# Side-chain changes in a minibinder against Haloferax UspA

The target, universal stress protein UspA from Haloferax: MYHTVLVPTDGSARSRAAARRAIDLAGVYGASIHALAVIDTADLGLWTASDVPVERVQASLRDDAEMAVEEVASLAADAGVPCETAVRIGVPYREILDATAEADADLVVMATHGRTGLEHAVLGSTTERVVRLSDVAVLTVRE

The starting binder, 75 residues long: SKFYAFIGGLLIEIDVDENGNIELNLIVDEDEPDGKRSKERAESLSEEEIREAFEEALHIAQNIAAIDLAKAAAQ

Here is the predicted structure of the unmutated complex.
């Protein structure tokens, strides 16, 4: 029985598919969703060499991240599932693990790369590290 | 549909067909990094710890199957 499901999202179609599965499961368990978007500090580093002020880059990335978690919240609301949202800045796998602990989540649901059979199982670097380091169950969703 | 549950360091493949039938497989294929790690973990866990992980994966799979069947009936 799960009570809080952590759902990382980057606004991609793959992350939305994982979020839909997480919301379906949360509805059955009577659980809530904690939707998380992480602004990758590596993306901030790419912009420090440009003429654009860093504050404008951060604002744009924050707007994108807020849109991503708001999309998950909208899906949860349509399904009648409670949802809280958060945006963090940092290294994605670390922020996901930290948020899992802070929210007392007991399940993480996240996307995996398109996998055909076991010999072609390729996890994204963030997913691989979350899976390896997580203290709680991780369900990976393939579209 | 196919899902992967990582529970207690074990990699458990969940396969749910269109009729709601469930197949669970412990992935231990040494040619895959996650399979090798899963095999090593399975060799170190007690029989009860492995059973508990499969029960957790089964409960997830049963709920996925129920959800998928309900959606199919509504369409």
């Amino acid at each position: 029985m799960y009570h809080t499901v952590l759902v990382p999202t980057d606004g991609s179609a793959r992350s939305r598919a994982a979020a839909r599965r997480a919301i379906d499961l949360a509805g059955v368990y009577g659980a809530s969703i904690h939707a998380l978007a992480v602004i990758d500090t590596a993306d901030l580093g790419l912009w420090t060499a440009s003429d654009v002020p860093v504050e404008r880059v951060q604002a744009s990335l924050r707007d994108d991240a807020e849109m991503a978690v708001e999309e998950v919240a909208s899906l949860a609301a349509d399904a009648g599932v409670p949802c809280e949202t958060a945006v963090r800045i940092g290294v994605p796998y670390r922020e996901i693990l930290d948020a899992t602990a802070e929210a007392d989540a007991d399940l993480v649901v996240m996307a995996t790369h398109g996998r055909t059979g076991l010999e072609h199982a390729v996890l994204g670097s963030t997913t691989e590290r979350v899976v390896r380091l997580s203290d709680v169950a991780v369900l990976t969703v393939r579209e | 549909s196919k899902f992967y549950a990582f529970i207690g360091g074990l990699l458990i493949e969940i396969d749910v067909d269109e009729n709601g039938n469930i197949e669970l497989n412990l992935i231990v294929d040494e040619d895959e990094p996650d399979g090798k790690r899963s095999k090593e973990r399975a060799e170190s866990l007690s029989e009860e710890e492995i059973r508990e992980a499969f029960e957790e994966a089964l409960h997830i799979a049963q709920n996925i199957a129920a959800i998928d069947l309900a959606k199919a009936a509504a369409q």

The binder's first strand pairs with a target strand through backbone hydrogen bonds to V138 and T140. Its second helix lies against target Y2 and the helical residues R21, D24, L25, V28 and Y29. Target L118, L123, V131 and R132 also lie nearby.

All structures and binding outcomes here are computed predictions, with no affinity measurements behind them. Each mutant is made from the best design so far.

## R37M/N63H

Binder R37, in the first helix, grazes target R132, while binder N63, in the second, touches target V28 and hydrogen-bonds to Y29. The mutant ranks lower and is dropped. Methionine rests on target R132, and histidine keeps the old contacts while packing against Y29, so the contacts do not explain the decline.

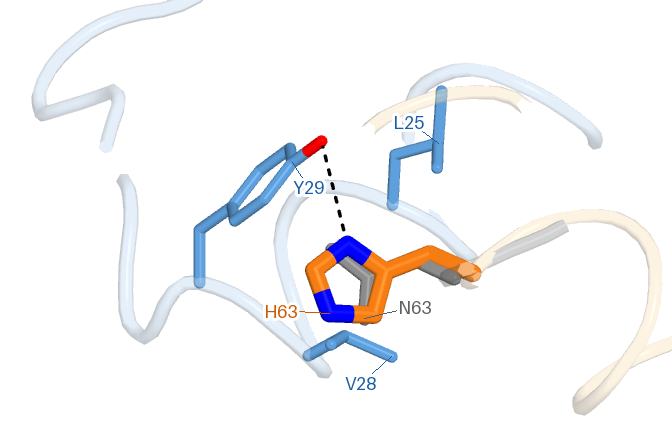
N63H beside target L25, V28 and Y29, with the old side chain gray, the new one orange and target residues blue. The close-ups each come from a single predicted structure, whose polar contacts are dashed; only those that persist from model to model count as bonds in the text.

## D34L

Binder D34 sits in a loop, just brushing target L123. Leucine here is predicted to improve binding and is carried forward. It packs against target V131, in a hydrophobic patch that probably suits it better than a carboxylate, which is costly to remove from water.

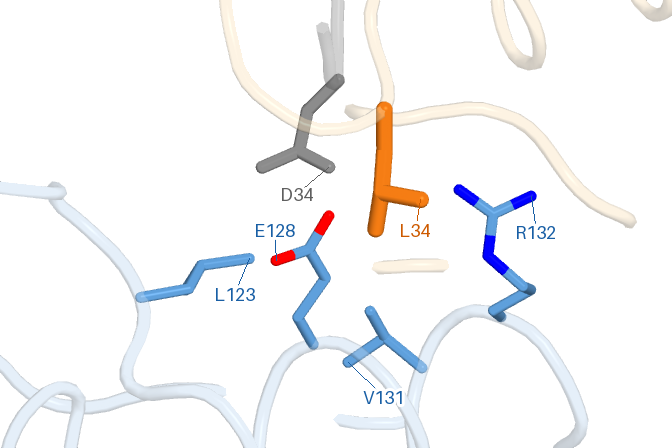
D34L with target L123, E128, V131 and R132.

## E32T/I60L/N63M

Binder loop residue E32 has no lasting target contact. In the second helix, I60 touches target Y2 and L139, and binder N63 meets target V28 and Y29. This mutant ranks higher and becomes the best design so far.

Threonine stays free, leucine lies against target Y2, L25 and Y29, and methionine covers V28 and Y29 without the former hydrogen bond. Better nonpolar coverage of the target helix is a plausible reason, though no single change can be credited.

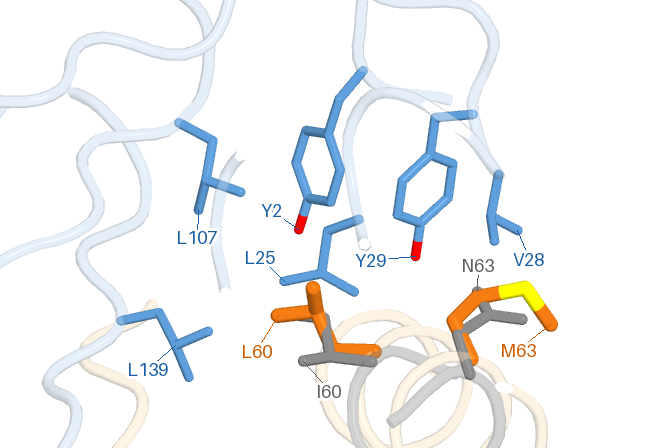
I60L/N63M with target Y2, L25, V28, Y29 and L139.

## F6W/I64Q

Binder F6, on the pairing strand, nestles against target V131, V138 and T140; binder I64, in the second helix, skims target R21 and L25. The pair is predicted to be very damaging. Tryptophan reaches target L123 and hydrogen-bonds to T140, and glutamine bonds to R21. However, binder F3 loses target R21, and binder Y4 loses a hydrogen bond to target T140. The larger ring may unsettle the strand, but either change could be responsible.

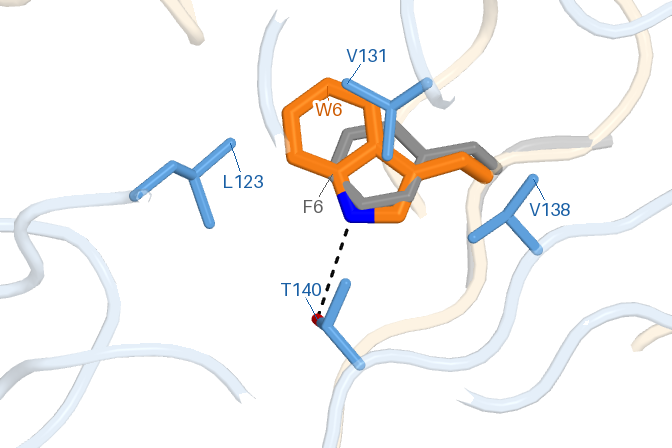
F6W with target L123, V131, V138 and T140.

## S1Y/F3Y

On the binder's first strand, S1 hardly reaches target R21, while F3 rests on target R21 and V141. The mutant is expected to be a weaker binder. Binder Y1 finds no stable partner, and Y3 hydrogen-bonds to target R21 but leaves V141. The polar bond may not repay the lost packing.

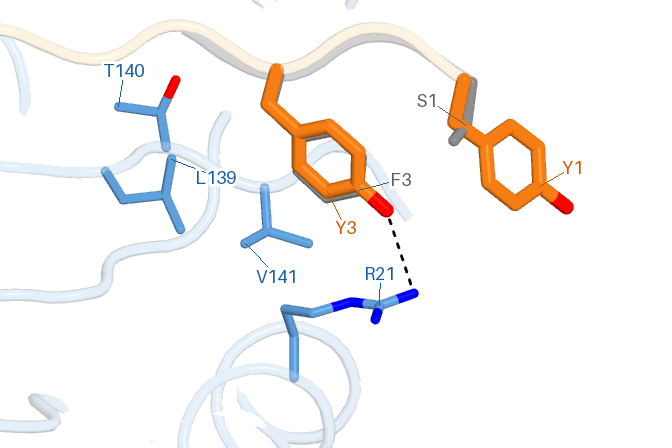
S1Y/F3Y with target R21 and V141.

## R37M

In the best design so far, binder R37 lies against target R132 and hydrogen-bonds to its backbone. Methionine is predicted to be tolerated, ranking about the same, and is not adopted. It keeps the packing without the bond, suggesting that the bond adds little. This also hints that N63H was the liability in R37M/N63H, although the background differs.

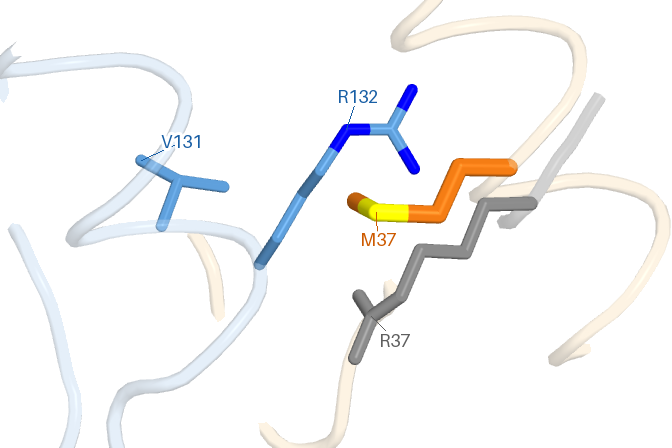
R37M with target V131 and R132.

## S1W

The binder's terminal serine makes only glancing contact with target R21. With tryptophan there, the design ranks far lower. The ring settles on target E143, a contact that does not account for so large a drop.

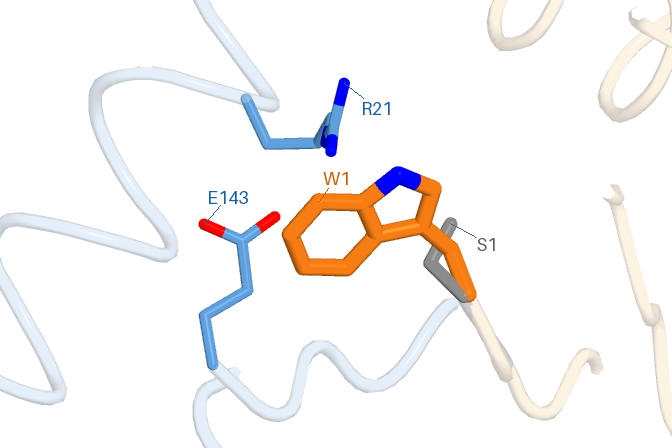
S1W with target R21 and E143.

## R37W/L60T

Binder R37 contacts target R132, and binder L60 sits among target Y2, L25 and Y29. Together the changes are predicted to impair binding severely. Tryptophan lies on target V131 and R132, but threonine scarcely reaches Y2 and Y29. Binder E56 also stops packing against target Y2, and binder Y4 and L11 lose target L118. A short polar residue probably underfills the space at position 60, though tryptophan may share the blame.

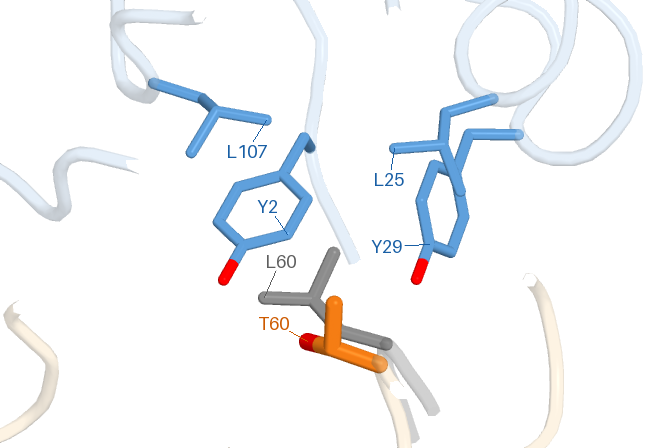
L60T with target Y2, L25, Y29 and L107.

## R37Q

Glutamine replaces the binder arginine that meets the side chain and backbone of target R132. The ranking is essentially unchanged, and arginine stays. Packing on target R132 survives, while the hydrogen bond goes and binder Y4 and L11 slip off target L118. As with methionine, the positive charge seems dispensable.

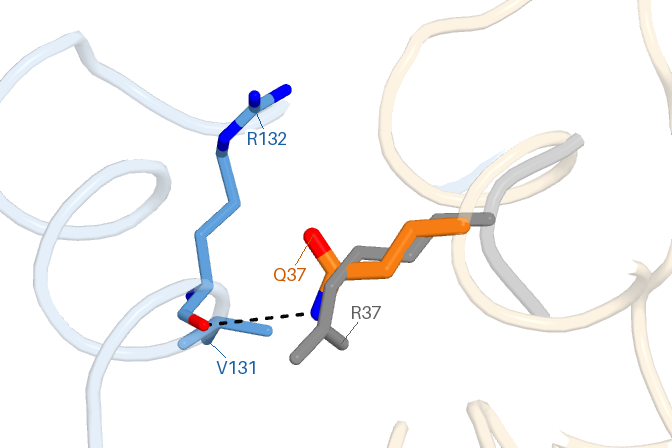
R37Q with target V131 and R132.

## V16I/A61M

Neither binder V16, in the second strand, nor A61, in the second helix, makes steady contact with the target. The mutant is expected to be a much weaker binder. Methionine reaches target L139, and other contacts shift: target L25, for example, gains binder I64 but loses I67. The added bulk may disturb how the binder's helix and sheet fit together.

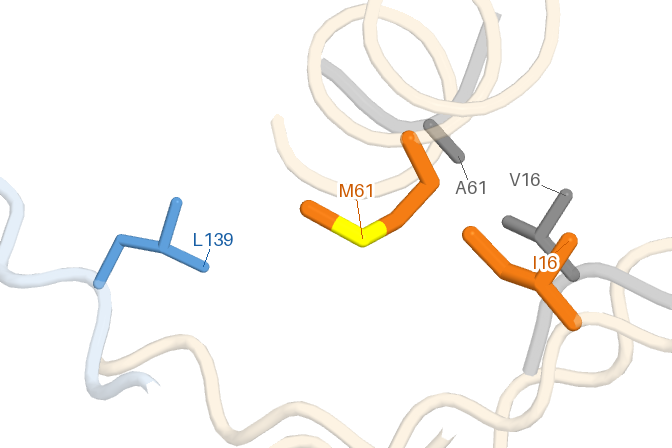
V16I/A61M with target L139.

## Y4A

Binder Y4 lays its ring on target L118 and hydrogen-bonds through its backbone to target T140. Alanine ranks about level with it, so tyrosine is retained. The ring contact disappears but the backbone bonds persist, which suggests they matter more here.

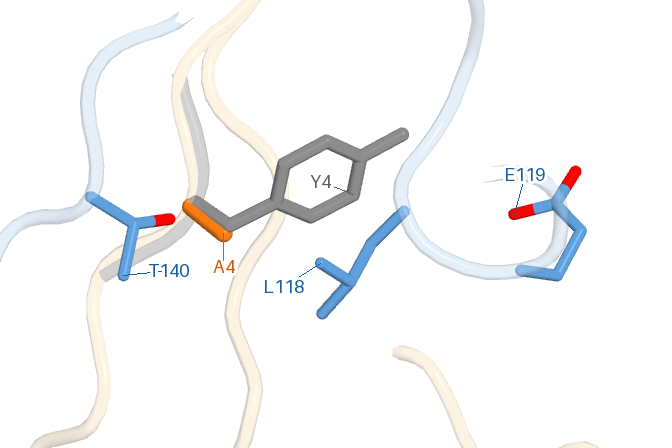
Y4A with target L118, E119 and T140.

## I7L/D68Q

Binder I7, on the first strand, touches target A137, and binder D68, on the second helix, forms a salt bridge with target R21. These changes are predicted to impair binding. Leucine still meets target A137, whereas glutamine hardly engages R21. The lost charge pair is the likelier cause, though it is not isolated here.

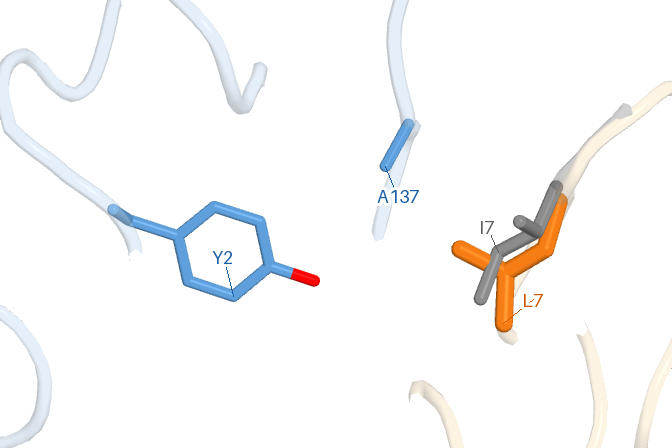
I7L with target Y2 and A137.

## E56F

Binder E56, in the second helix, both packs against and hydrogen-bonds to target Y2. The phenylalanine mutant ranks lower. Its ring lies on target A137 instead, and binder L60 trades target L25 for L107. Nonpolar contact apparently does not make up for the glutamate's interaction with the tyrosine.

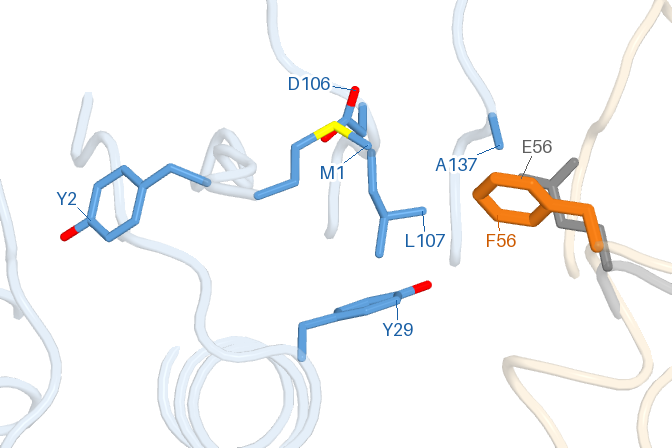
E56F with target Y2, L107 and A137.

## A5Q/I7V

On the binder's first strand, A5 grazes target V138 and L139, and I7 touches target A137. A large loss of binding is predicted. Glutamine hydrogen-bonds to target Y2 and valine keeps A137, while binder Y4 loses target L118. A long polar side chain at position 5 may crowd the paired strands, although valine could contribute.

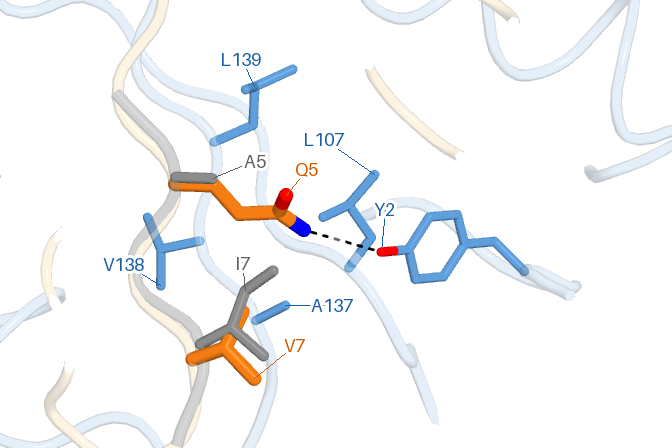
A5Q/I7V with target Y2, A137, V138 and L139.

## D68Y

Binder D68 pairs its charge with target R21. Tyrosine in its place is predicted to be damaging. It only skims the arginine, and the result agrees with I7L/D68Q in suggesting that the salt bridge is worth keeping.

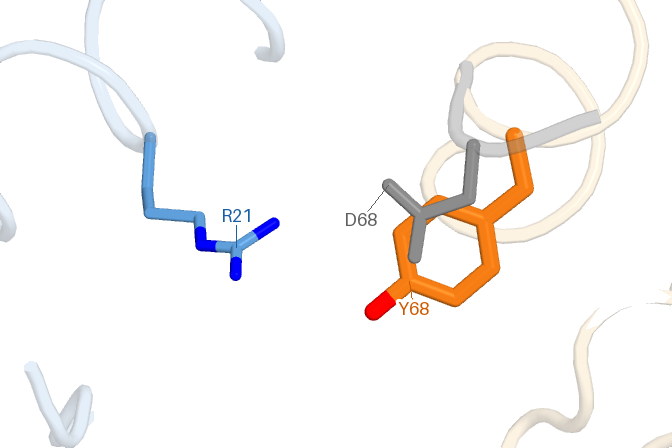
D68Y with target R21.

## L11T/T32L

Binder L11, on the second strand, touches target L118, while binder loop residue T32 has no regular partner. The combination is predicted to be advantageous and is carried forward.

Threonine largely releases target L118, but binder P33 takes it up, and the new leucine lies along target E119. Binder L34 adds target R132, and binder R37 hydrogen-bonds to the backbone of target V131. The loop seems to sit more closely on the target, through either change or both.

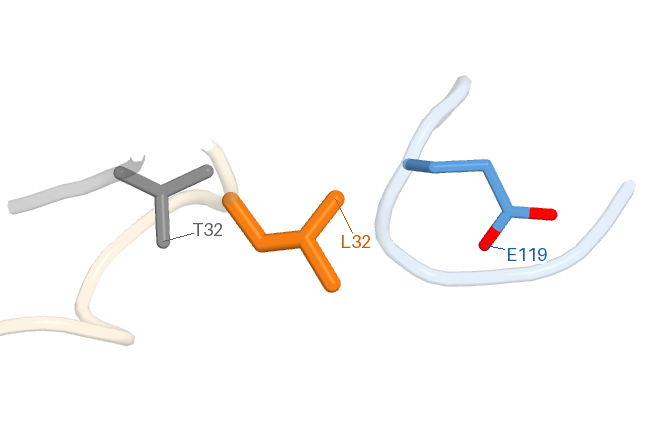
T32L with target E119.

## F6V/T11W/E56F

Binder F6 lies against target V131, V138 and T140, binder T11 brushes target L118, and binder E56 bonds to target Y2. This mutant ranks far lower. Valine keeps the backbone pairing but packs only against target V131. Tryptophan reaches target L123 and V131, and phenylalanine touches Y2, L107 and A137 without a hydrogen bond. Binder L32 and P33 lose their target contacts. Thinner packing at position 6, a displaced loop and the missing bond may all contribute.

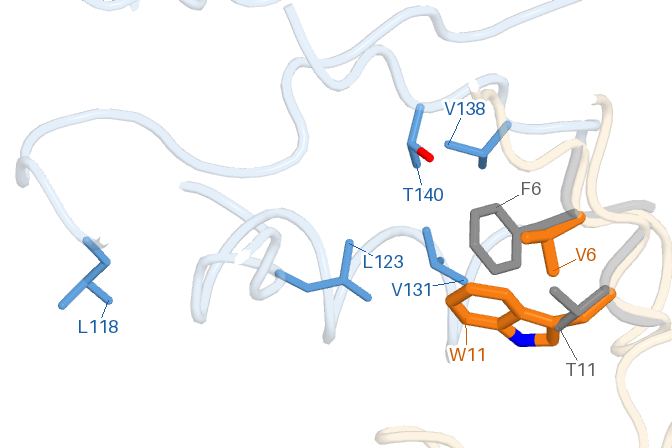
F6V/T11W with target L118, L123, V131, V138 and T140.

## Y4T/A5E

Binder Y4 now rests on target G117 and L118 and hydrogen-bonds to the L118 backbone; binder A5 lightly touches target V138 and L139. The result is expected to be a much weaker binder. Threonine preserves only the backbone bonds to target T140, glutamate bonds to Y2 and presses on L139, and the binder loop loses target L118, E119 and L123. Since Y4A is tolerated in an earlier background and A5Q/I7V also fares badly, suspicion falls on position 5, though no mutant isolates it.

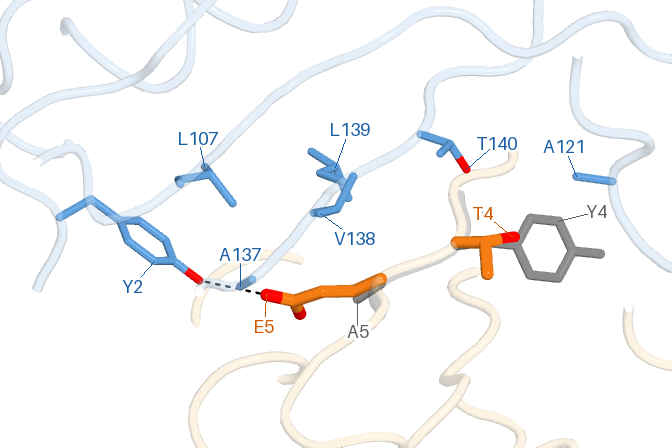
Y4T/A5E with target Y2, V138, L139 and T140.

## The final design and what the target wants

The best design overall carries L11T/E32L/D34L/I60L/N63M. It ranks far higher than the start, and its interface is predicted with confidence.

Its sequence: SKFYAFIGGLTIEIDVDENGNIELNLIVDEDLPLGKRSKERAESLSEEEIREAFEEALHLAQMIAAIDLAKAAAQ

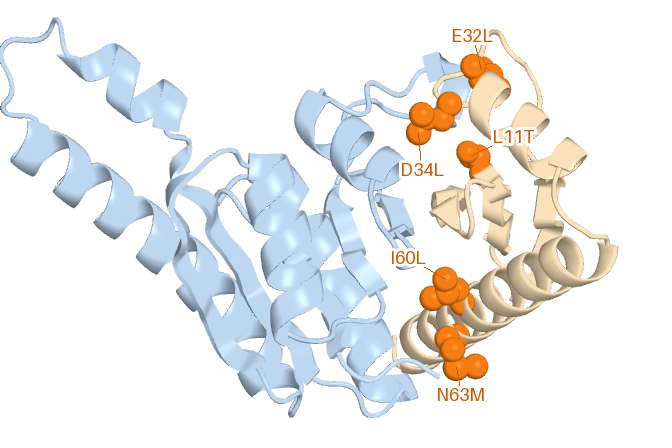
The final complex, with the target pale blue, the binder pale orange and side chains that differ from the start as orange spheres.

The predictions favor a binder strand whose backbone pairs with target V138 and T140, with phenylalanine at binder positions 3 and 6, alanine at 5 and isoleucine at 7. These side-chain preferences are inferred from combined changes. In the loop, they favor leucine at 34 against the patch around target V131, and leucine at 32 together with threonine at 11.

On the second helix, the favored pattern is a nonpolar center with polar edges. Binder L60, M63 and I67 cover target L25, V28 and Y29, while binder E56 hydrogen-bonds to target Y2, and binder D68 and K71 form salt bridges with target R21 and D24.

Binder position 37 tolerates methionine or glutamine, and position 4 tolerates alanine, at least before L11T/T32L. The predictions argue against aromatic residues at 1 or 56 and against losing the charge at 68. With less certainty, they disfavor long polar residues at 5, resizing the side chain at 6, a short polar residue at 60 and added bulk at 16 and 61.